Fitting a nanobody to a DUF402 protein

The starting design is a nanobody modelled with all three of its binding loops against a DUF402 domain-containing protein from Actinomycetes. Every structure and outcome here comes from computation, and none from a laboratory measurement.

The target sequence: MESGAAIRVEMTKWGDRPHWEYDGVYLGSDEHGEWLGFPVGTHYRRPGLDFVATFDGVTLVPAGGAAHLAAFNDERAKAAVYVDMTTPAAWEGHVLRSVDLDLDVVKLQDGTVYLDDEDEFAEHRVAYGYPDDVVAMAEASAASVLAAVTQGAAPYDGSAERWLGELALRRR

The starting nanobody: QVQLVESGGGLVQAGGSLRLSCAASGSISFSAVRGWYRQAPGKQRELVAAIIGNIIIKYADSVKGRFTLSRDNAKNTVYLQMNSLKPEDTAVYYCNVESYRSYWGQGTQVTVSS

Predicted complex (target, then binder):
């Protein structure tokens, strides 16, 4: 996919339930995976809620089919890093699709890191009927991501700065 | 479990100001929508203002320019600054947190006299 190509993210909850949808730009790839840009003005939409971002963000689609999508935001956002546990994302043309599995790892601008939405995950795994292997995948990914973000291990070591810079130059 | 406690309501003359506070206890999802609803006697409850993260997503048309929603993350508290109050702002104001579950405060009375 060419740098600058328009892309769309279509997230669902388990069972093809609608979740977040928003548009962005393909920035490029590196050893960590593919990088997508979501500038100030990006319109995030889900059933019952929509808003317009006041910050720039880039999202890593990890290489090797990892079970998460990692967002890295500029200083205007409340979260510096926001990582969704998901089924491995897949492209259909210029549309990226994945299933949100509720668990998130959050790093705030002050450096605080925590795992979020464990209660939602506990409820949905029963209510939506997550298969045991999906539950195991989400929990393993959450534990691995939480450790990596806390330790500042790659790609949470500043690797996103290049891509945030790329996004900022595109706005000029 | 999330518990929400409103404060700051009361009686005020038209043109006056009040600041409502909603302190939350318990863990709130990062992506939760927080805000205020109000219900006047004989009327349906209406959304007044809402915030997600640090982004204001809604003000009711009747309060735009007069009310300001803000949050203090250290205190886990959301504020509604109400200026230029009118008698039609008289209502019970409810704090709300909307995530995969909906949480409500007990309500605080705001009365604006002529």

Numbering runs sequentially along each chain, not by an antibody scheme. In the binder's CDR1, Ser29 hydrogen-bonds to target Asp117, while Phe30 nestles among target Lys78, Ala79, Tyr82, Val106 and Leu108 and bonds through its backbone to Asp116. In CDR2, Ile52, Ile55 and Ile57 gather around target Phe51, and Asn54 bonds to the backbone of target Arg76. In CDR3, Tyr100 lies along the target's acidic helix at Asp119, Glu120 and Glu123, and Arg101 forms a salt bridge with that last glutamate.

Each design makes swaps in the binder and is compared with the incumbent, the best design so far.

Is a design with Asn54 to Trp, Ile55 to Trp and Tyr100 to Lys a stronger binder or a weaker one? Far weaker, the prediction says. Originally these residues meet target Lys78, Phe51 and Phe55, and the acidic helix. The variant has no reliable placement on the target, and no single swap can be blamed.

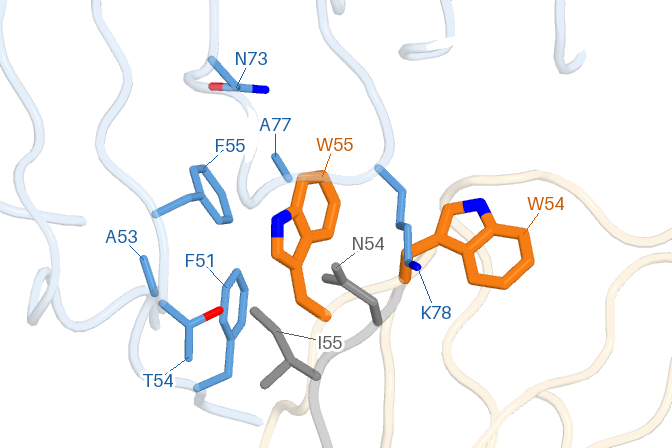
Ile55 to Trp and Asn54 to Trp near target Phe51, Phe55 and Lys78, with old side chains gray, new ones orange and target residues blue. The close-ups each come from a single predicted structure, whose polar contacts are dashed; the discussion ignores those that don't recur across predictions.

Does Tyr100 to Thr alone hurt binding? Yes, predicted binding suffers badly, and the complex becomes uncertain. Threonine keeps a hydroxyl but is probably too short to copy tyrosine, which hydrogen-bonds to target Asp119 while laying its ring along the helix.

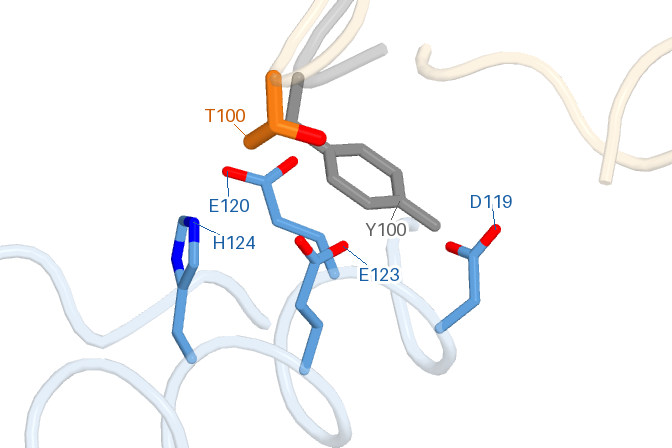
Tyr100 to Thr beside target Asp119, Glu120, Glu123 and His124.

What happens with Ile28 to Lys, Ser31 to Asn and Gly53 to Ser? Predicted binding gets much weaker, with no dependable pose. The original residues only graze the target, at Asp116, around Tyr82 and at Lys78 respectively, so their contacts do not explain the loss.

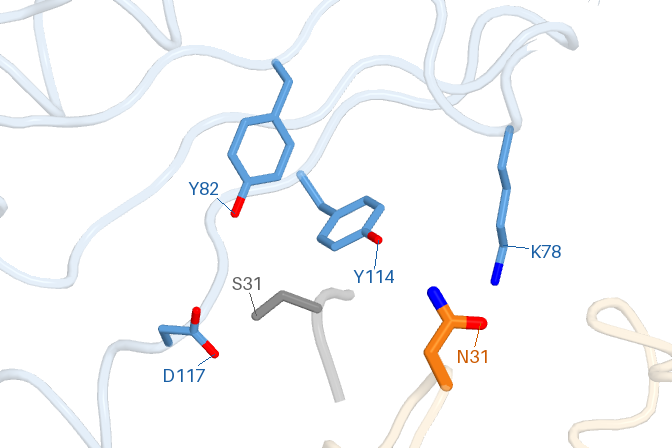
Ser31 to Asn, laid onto the earlier design's pose, near target Lys78, Tyr82, Tyr114 and Asp117.

Would Ile28 to Met give a better binder? No, a far worse one is predicted, again without a settled pose. Ile28 merely brushes target Asp116. Its branched side chain may support CDR1 in a way that flexible methionine cannot.

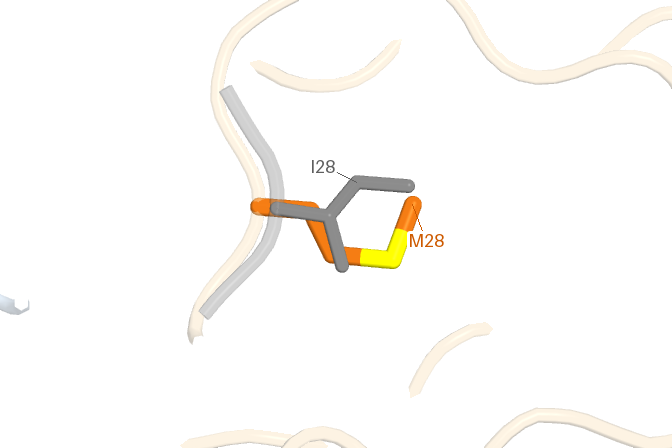
Ile28 to Met, with no target residue close enough to draw.

Does Ser31 to Gly improve binding or worsen it? It worsens the prediction greatly and leaves the docking uncertain. Serine makes only glancing contact with target Arg46, Tyr82 and Asp117, so the cause may be glycine loosening the backbone next to binder Phe30.

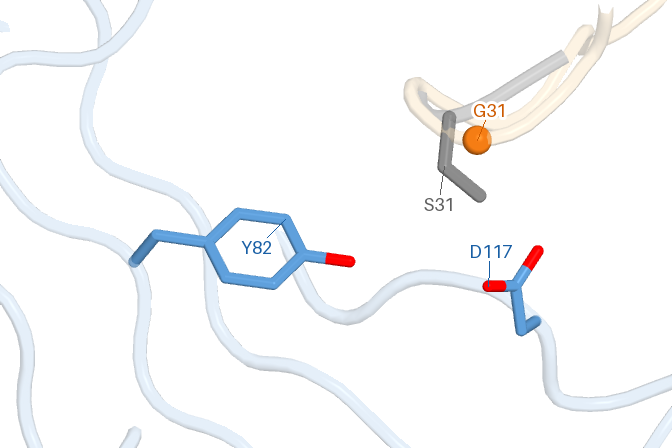
Ser31 to Gly, laid onto the earlier design's pose, near target Tyr82 and Asp117.

Which describes Gly53 to Phe, stronger or weaker? Stronger, by prediction, and this design becomes the incumbent. Glycine scarcely reaches target Lys78, whereas the new ring rests against target Phe51. The added aromatic contact seems to outweigh the loss of binder Asn54's hydrogen bond to the Arg76 backbone.

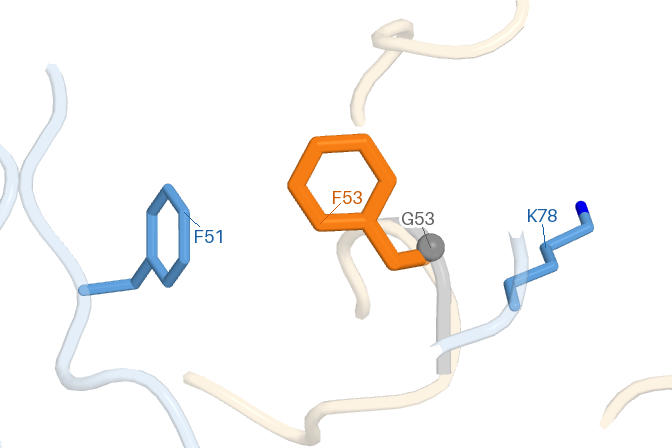
Gly53 to Phe with target Phe51 and Lys78.

Is there a cost to adding Ile52 to Phe? Yes, modelled binding suffers, and the swap is dropped. The ring extends this position's contacts from target Phe51 to Trp20 and Leu49, and binder Ser31 gains a backbone bond to target Arg46. But binder Phe53 leaves Phe51 and Asn54 leaves Lys78, suggesting that the larger residue displaces its neighbours.

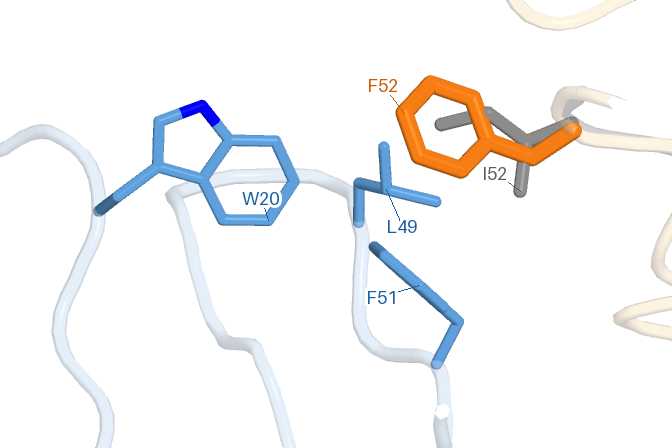
Ile52 to Phe among target Trp20, Leu49 and Phe51.

What becomes of binding with Ser29 to Asp? It is predicted to fall steeply, and no convincing pose emerges. Serine hydrogen-bonds to target Asp117. Aspartate would normally be unable to donate that bond and would bring a negative charge up against Asp116 and Asp117.

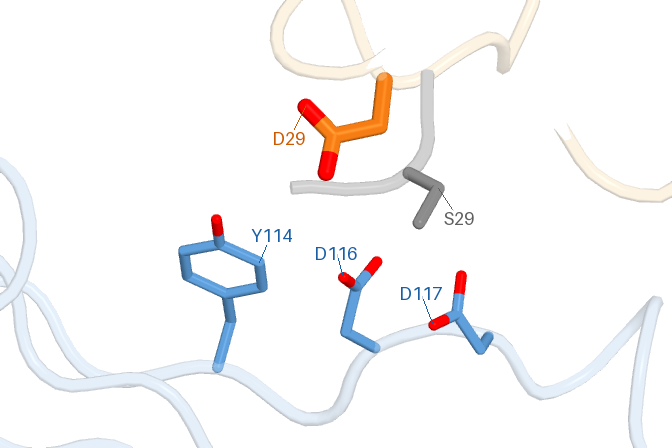
Ser29 to Asp, laid onto the earlier design's pose, beside target Tyr114, Asp116 and Asp117.

Would Phe30 to Ile, Ile55 to Lys and Tyr100 to Val beat the incumbent? No, the computed result is far worse, with the binder's position unresolved. The design removes the rings that meet target Tyr82 and the acidic helix, and puts a charge where isoleucine touches target Phe51. Any of these could matter.

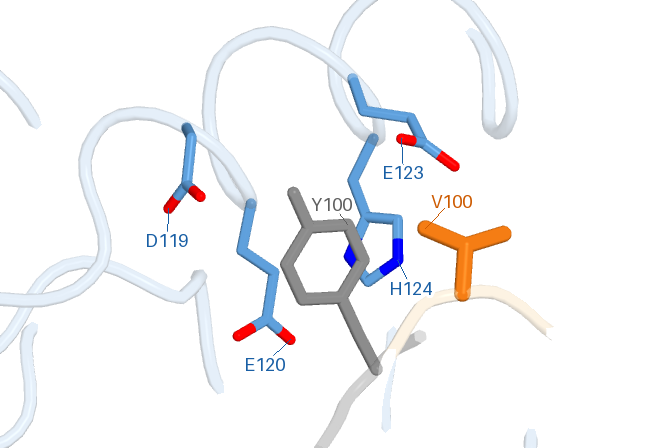
Tyr100 to Val, laid onto the earlier design's pose, near target Asp119, Glu120, Glu123 and His124.

Do Ser31 to Lys, Phe53 to Pro and Ile57 to Leu improve binding or worsen it? They worsen it in the model. Lys31 and Leu57 turn faint contacts into closer ones with target Tyr82 and Phe51 respectively, while Pro53 meets target Lys78 instead of Phe51. Losing the helpful ring is a plausible cause, though the swaps are not separated.

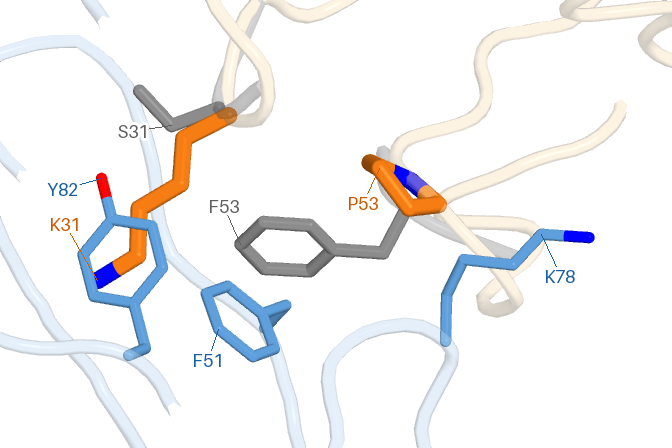
Ser31 to Lys and Phe53 to Pro with target Phe51, Lys78 and Tyr82.

Is the Ser29 to Pro design stronger or weaker? Weaker, as predicted here. Proline only skims target Asp116 and Asp117, giving up serine's hydrogen bond, and binder Asn73 in the framework loses its bond to target Lys78. Like the aspartate result, this suggests that position 29 needs a hydrogen-bond donor.

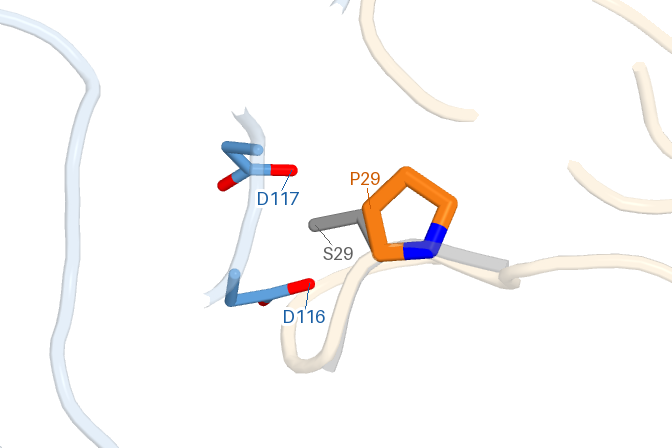
Ser29 to Pro beside target Asp116 and Asp117.

Do Phe30 to Leu, Ser31 to Thr and Tyr100 to Phe hurt? Yes, predicted binding drops sharply, with no trustworthy pose. The swaps look mild, but leucine offers less surface to the pocket by target Tyr82, threonine adds a branch next door, and phenylalanine lacks the hydroxyl to bond with target Asp119. Their individual shares are unknown.

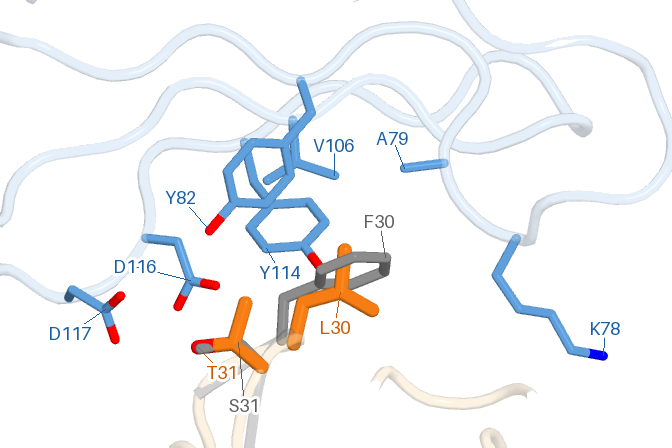
Phe30 to Leu and Ser31 to Thr near target Lys78, Ala79, Tyr82, Val106 and Asp117.

What does Ile56 to Met do to binding? It improves the prediction, and this design takes over as incumbent, keeping Phe53. Isoleucine has no lasting target contact, but methionine lies against target Tyr44, Phe51, Val52, Ala53 and Phe55, where its long, pliable chain likely suits the nonpolar surface.

The surrounding contacts shift too. Binder Val33 and Ala50 now meet target Phe51, binder Phe53 and Ile55 leave it, and Phe53 finds target Tyr82. Binder Asn73 loses its bond to Lys78.

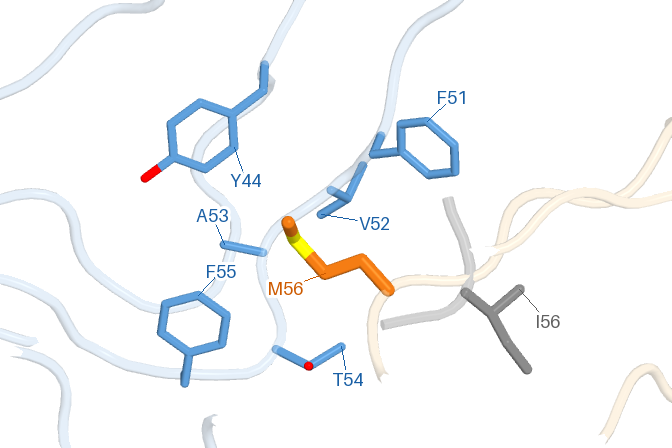
Ile56 to Met, with the old binder laid onto the new pose, among target Tyr44, Phe51, Val52, Ala53 and Phe55.

Would Ser31 to Lys, Ile52 to Phe and Asn54 to Trp make a better binder? No, an equivalent one by prediction, so the incumbent stays. Lys31 forms salt bridges with target Asp100, Asp104, Asp117 and Glu120, but also approaches positively charged target Lys13. Phe52 still meets target Trp20 and Phe51, and Trp54 still meets Lys78. The new charge pairs may be offset by repulsion and the cost of shedding water.

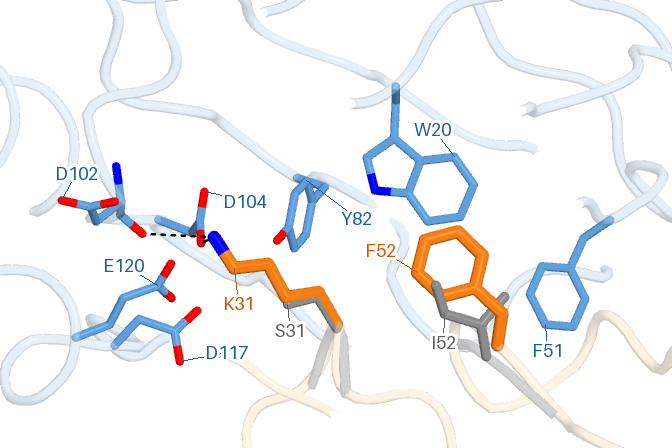
Ser31 to Lys and Ile52 to Phe with target Trp20, Phe51, Asp104, Asp117 and Glu120.

Does Lys58 to Asn help or harm? Neither; it looks neutral in the model and is not kept. Lysine touches target Phe51 and forms a salt bridge with Asp50, whereas asparagine holds no steady contact. Binder Phe53, Ile55 and Ile57 take over from Val33 and Ala50 against Phe51, which may compensate.

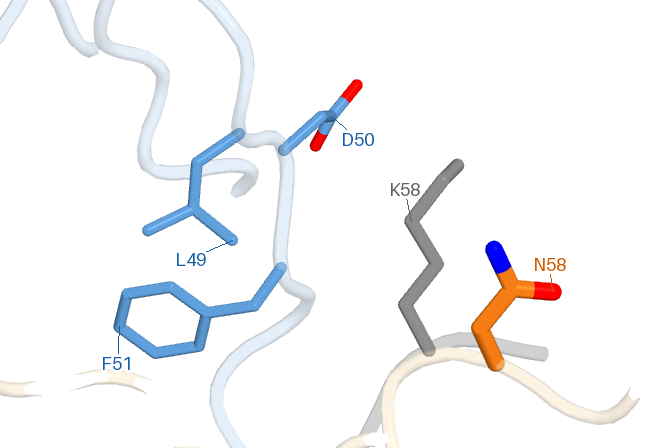
Lys58 to Asn near target Leu49, Asp50 and Phe51.

Does Tyr100 to Arg make a stronger binder or a weaker one? A much weaker one is predicted. Arginine touches target Glu120 and forms a salt bridge with Glu123, but loses tyrosine's packing and hydrogen bond at Asp119. Binder Arg101 already pairs with Glu123 in the starting design, and another positive charge appears a poor substitute for tyrosine's fit.

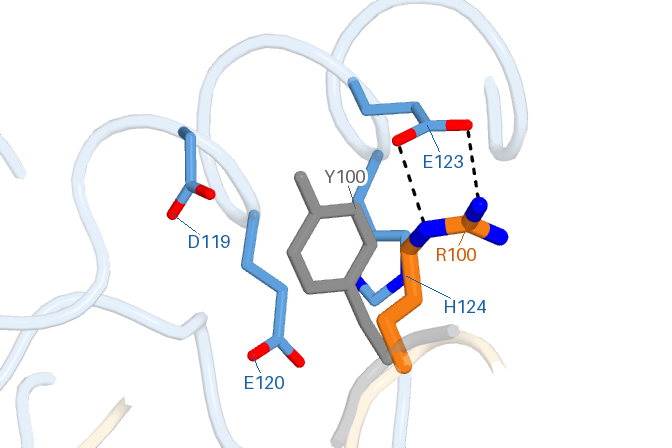
Tyr100 to Arg beside target Asp119, Glu120, Glu123 and His124.

Does combining Ile52 to Phe, Asn54 to Trp and Lys58 to Asn hurt binding? No, it is predicted to help, and all three swaps enter the incumbent. Phe52 keeps target Trp20 and Phe51, and Trp54 reaches beyond Lys78 to Leu108. Asn58 stays against Phe51 and trades the salt bridge for a hydrogen bond to the backbone of target Asp50. Binder Val33 also gains target Trp20, and binder Phe53 gains target Phe55 and Ala79.

Each swap has appeared before in a design that brought no gain, so the benefit seems to depend on how they settle together in CDR2.

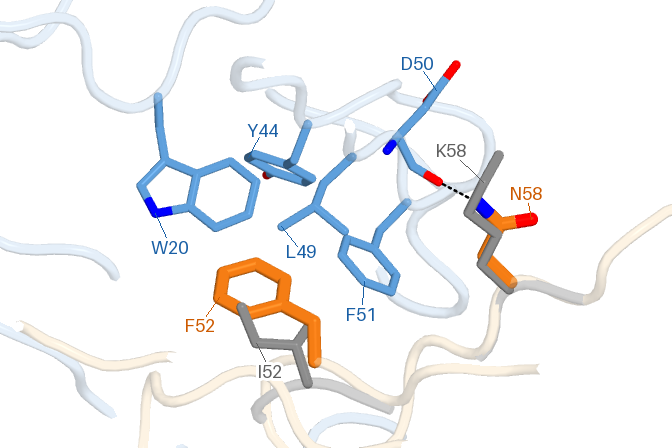
Lys58 to Asn and Ile52 to Phe with target Trp20, Tyr44, Leu49, Asp50 and Phe51.

What happens with Phe30 to Trp, Phe53 to Met and Asn58 to Gln? Predicted binding gets weaker. Trp30 keeps phenylalanine's partners, and Gln58 keeps the bond to target Asp50 while adding Leu49. Met53, however, gives up target Phe55, Ala79 and Tyr82 and hardly reaches Lys78, and binder Trp54 slips off Leu108. The contacts point to position 53, without isolating it.

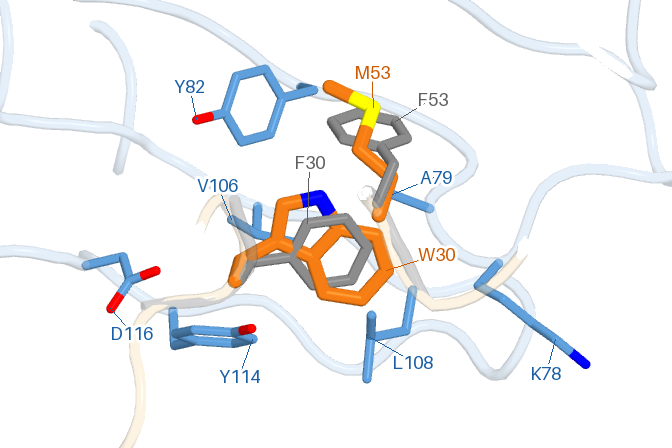
Phe30 to Trp and Phe53 to Met near target Lys78, Ala79, Tyr82, Val106 and Leu108.

The best design overall carries Ile52 to Phe, Gly53 to Phe, Asn54 to Trp, Ile56 to Met and Lys58 to Asn, all in CDR2. It is predicted to bind far better than the start, with a confidently modelled interface.

Its sequence: QVQLVESGGGLVQAGGSLRLSCAASGSISFSAVRGWYRQAPGKQRELVAAIFFWIMINYADSVKGRFTLSRDNAKNTVYLQMNSLKPEDTAVYYCNVESYRSYWGQGTQVTVSS

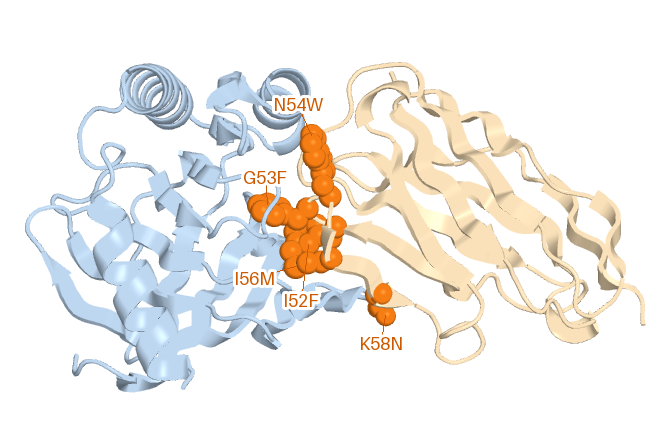
The whole final complex, with the target pale blue, the binder pale orange and side chains that differ from the start as orange spheres.

For this target, the predictions favor large nonpolar side chains in CDR2. Binder Phe53, against target Phe55, Ala79 and Tyr82, and Met56, against the surface from Tyr44 to Phe55, each help as single swaps. Phe52 by target Trp20 and Phe51, Trp54 by Lys78 and Leu108, and Asn58 by the Asp50 backbone are favored as a set.

Elsewhere, they favor keeping the binder's original residues: Ile28, a small hydrogen-bond donor at 29 for target Asp117, an aromatic ring at 30 in the pocket by Tyr82, and Tyr100 with Arg101 along the acidic helix. They argue against methionine at 28, aspartate or proline at 29, glycine at 31, and giving up Phe53 or Tyr100. Although much of this surface is acidic, none of the designs that add positive charge improves the prediction.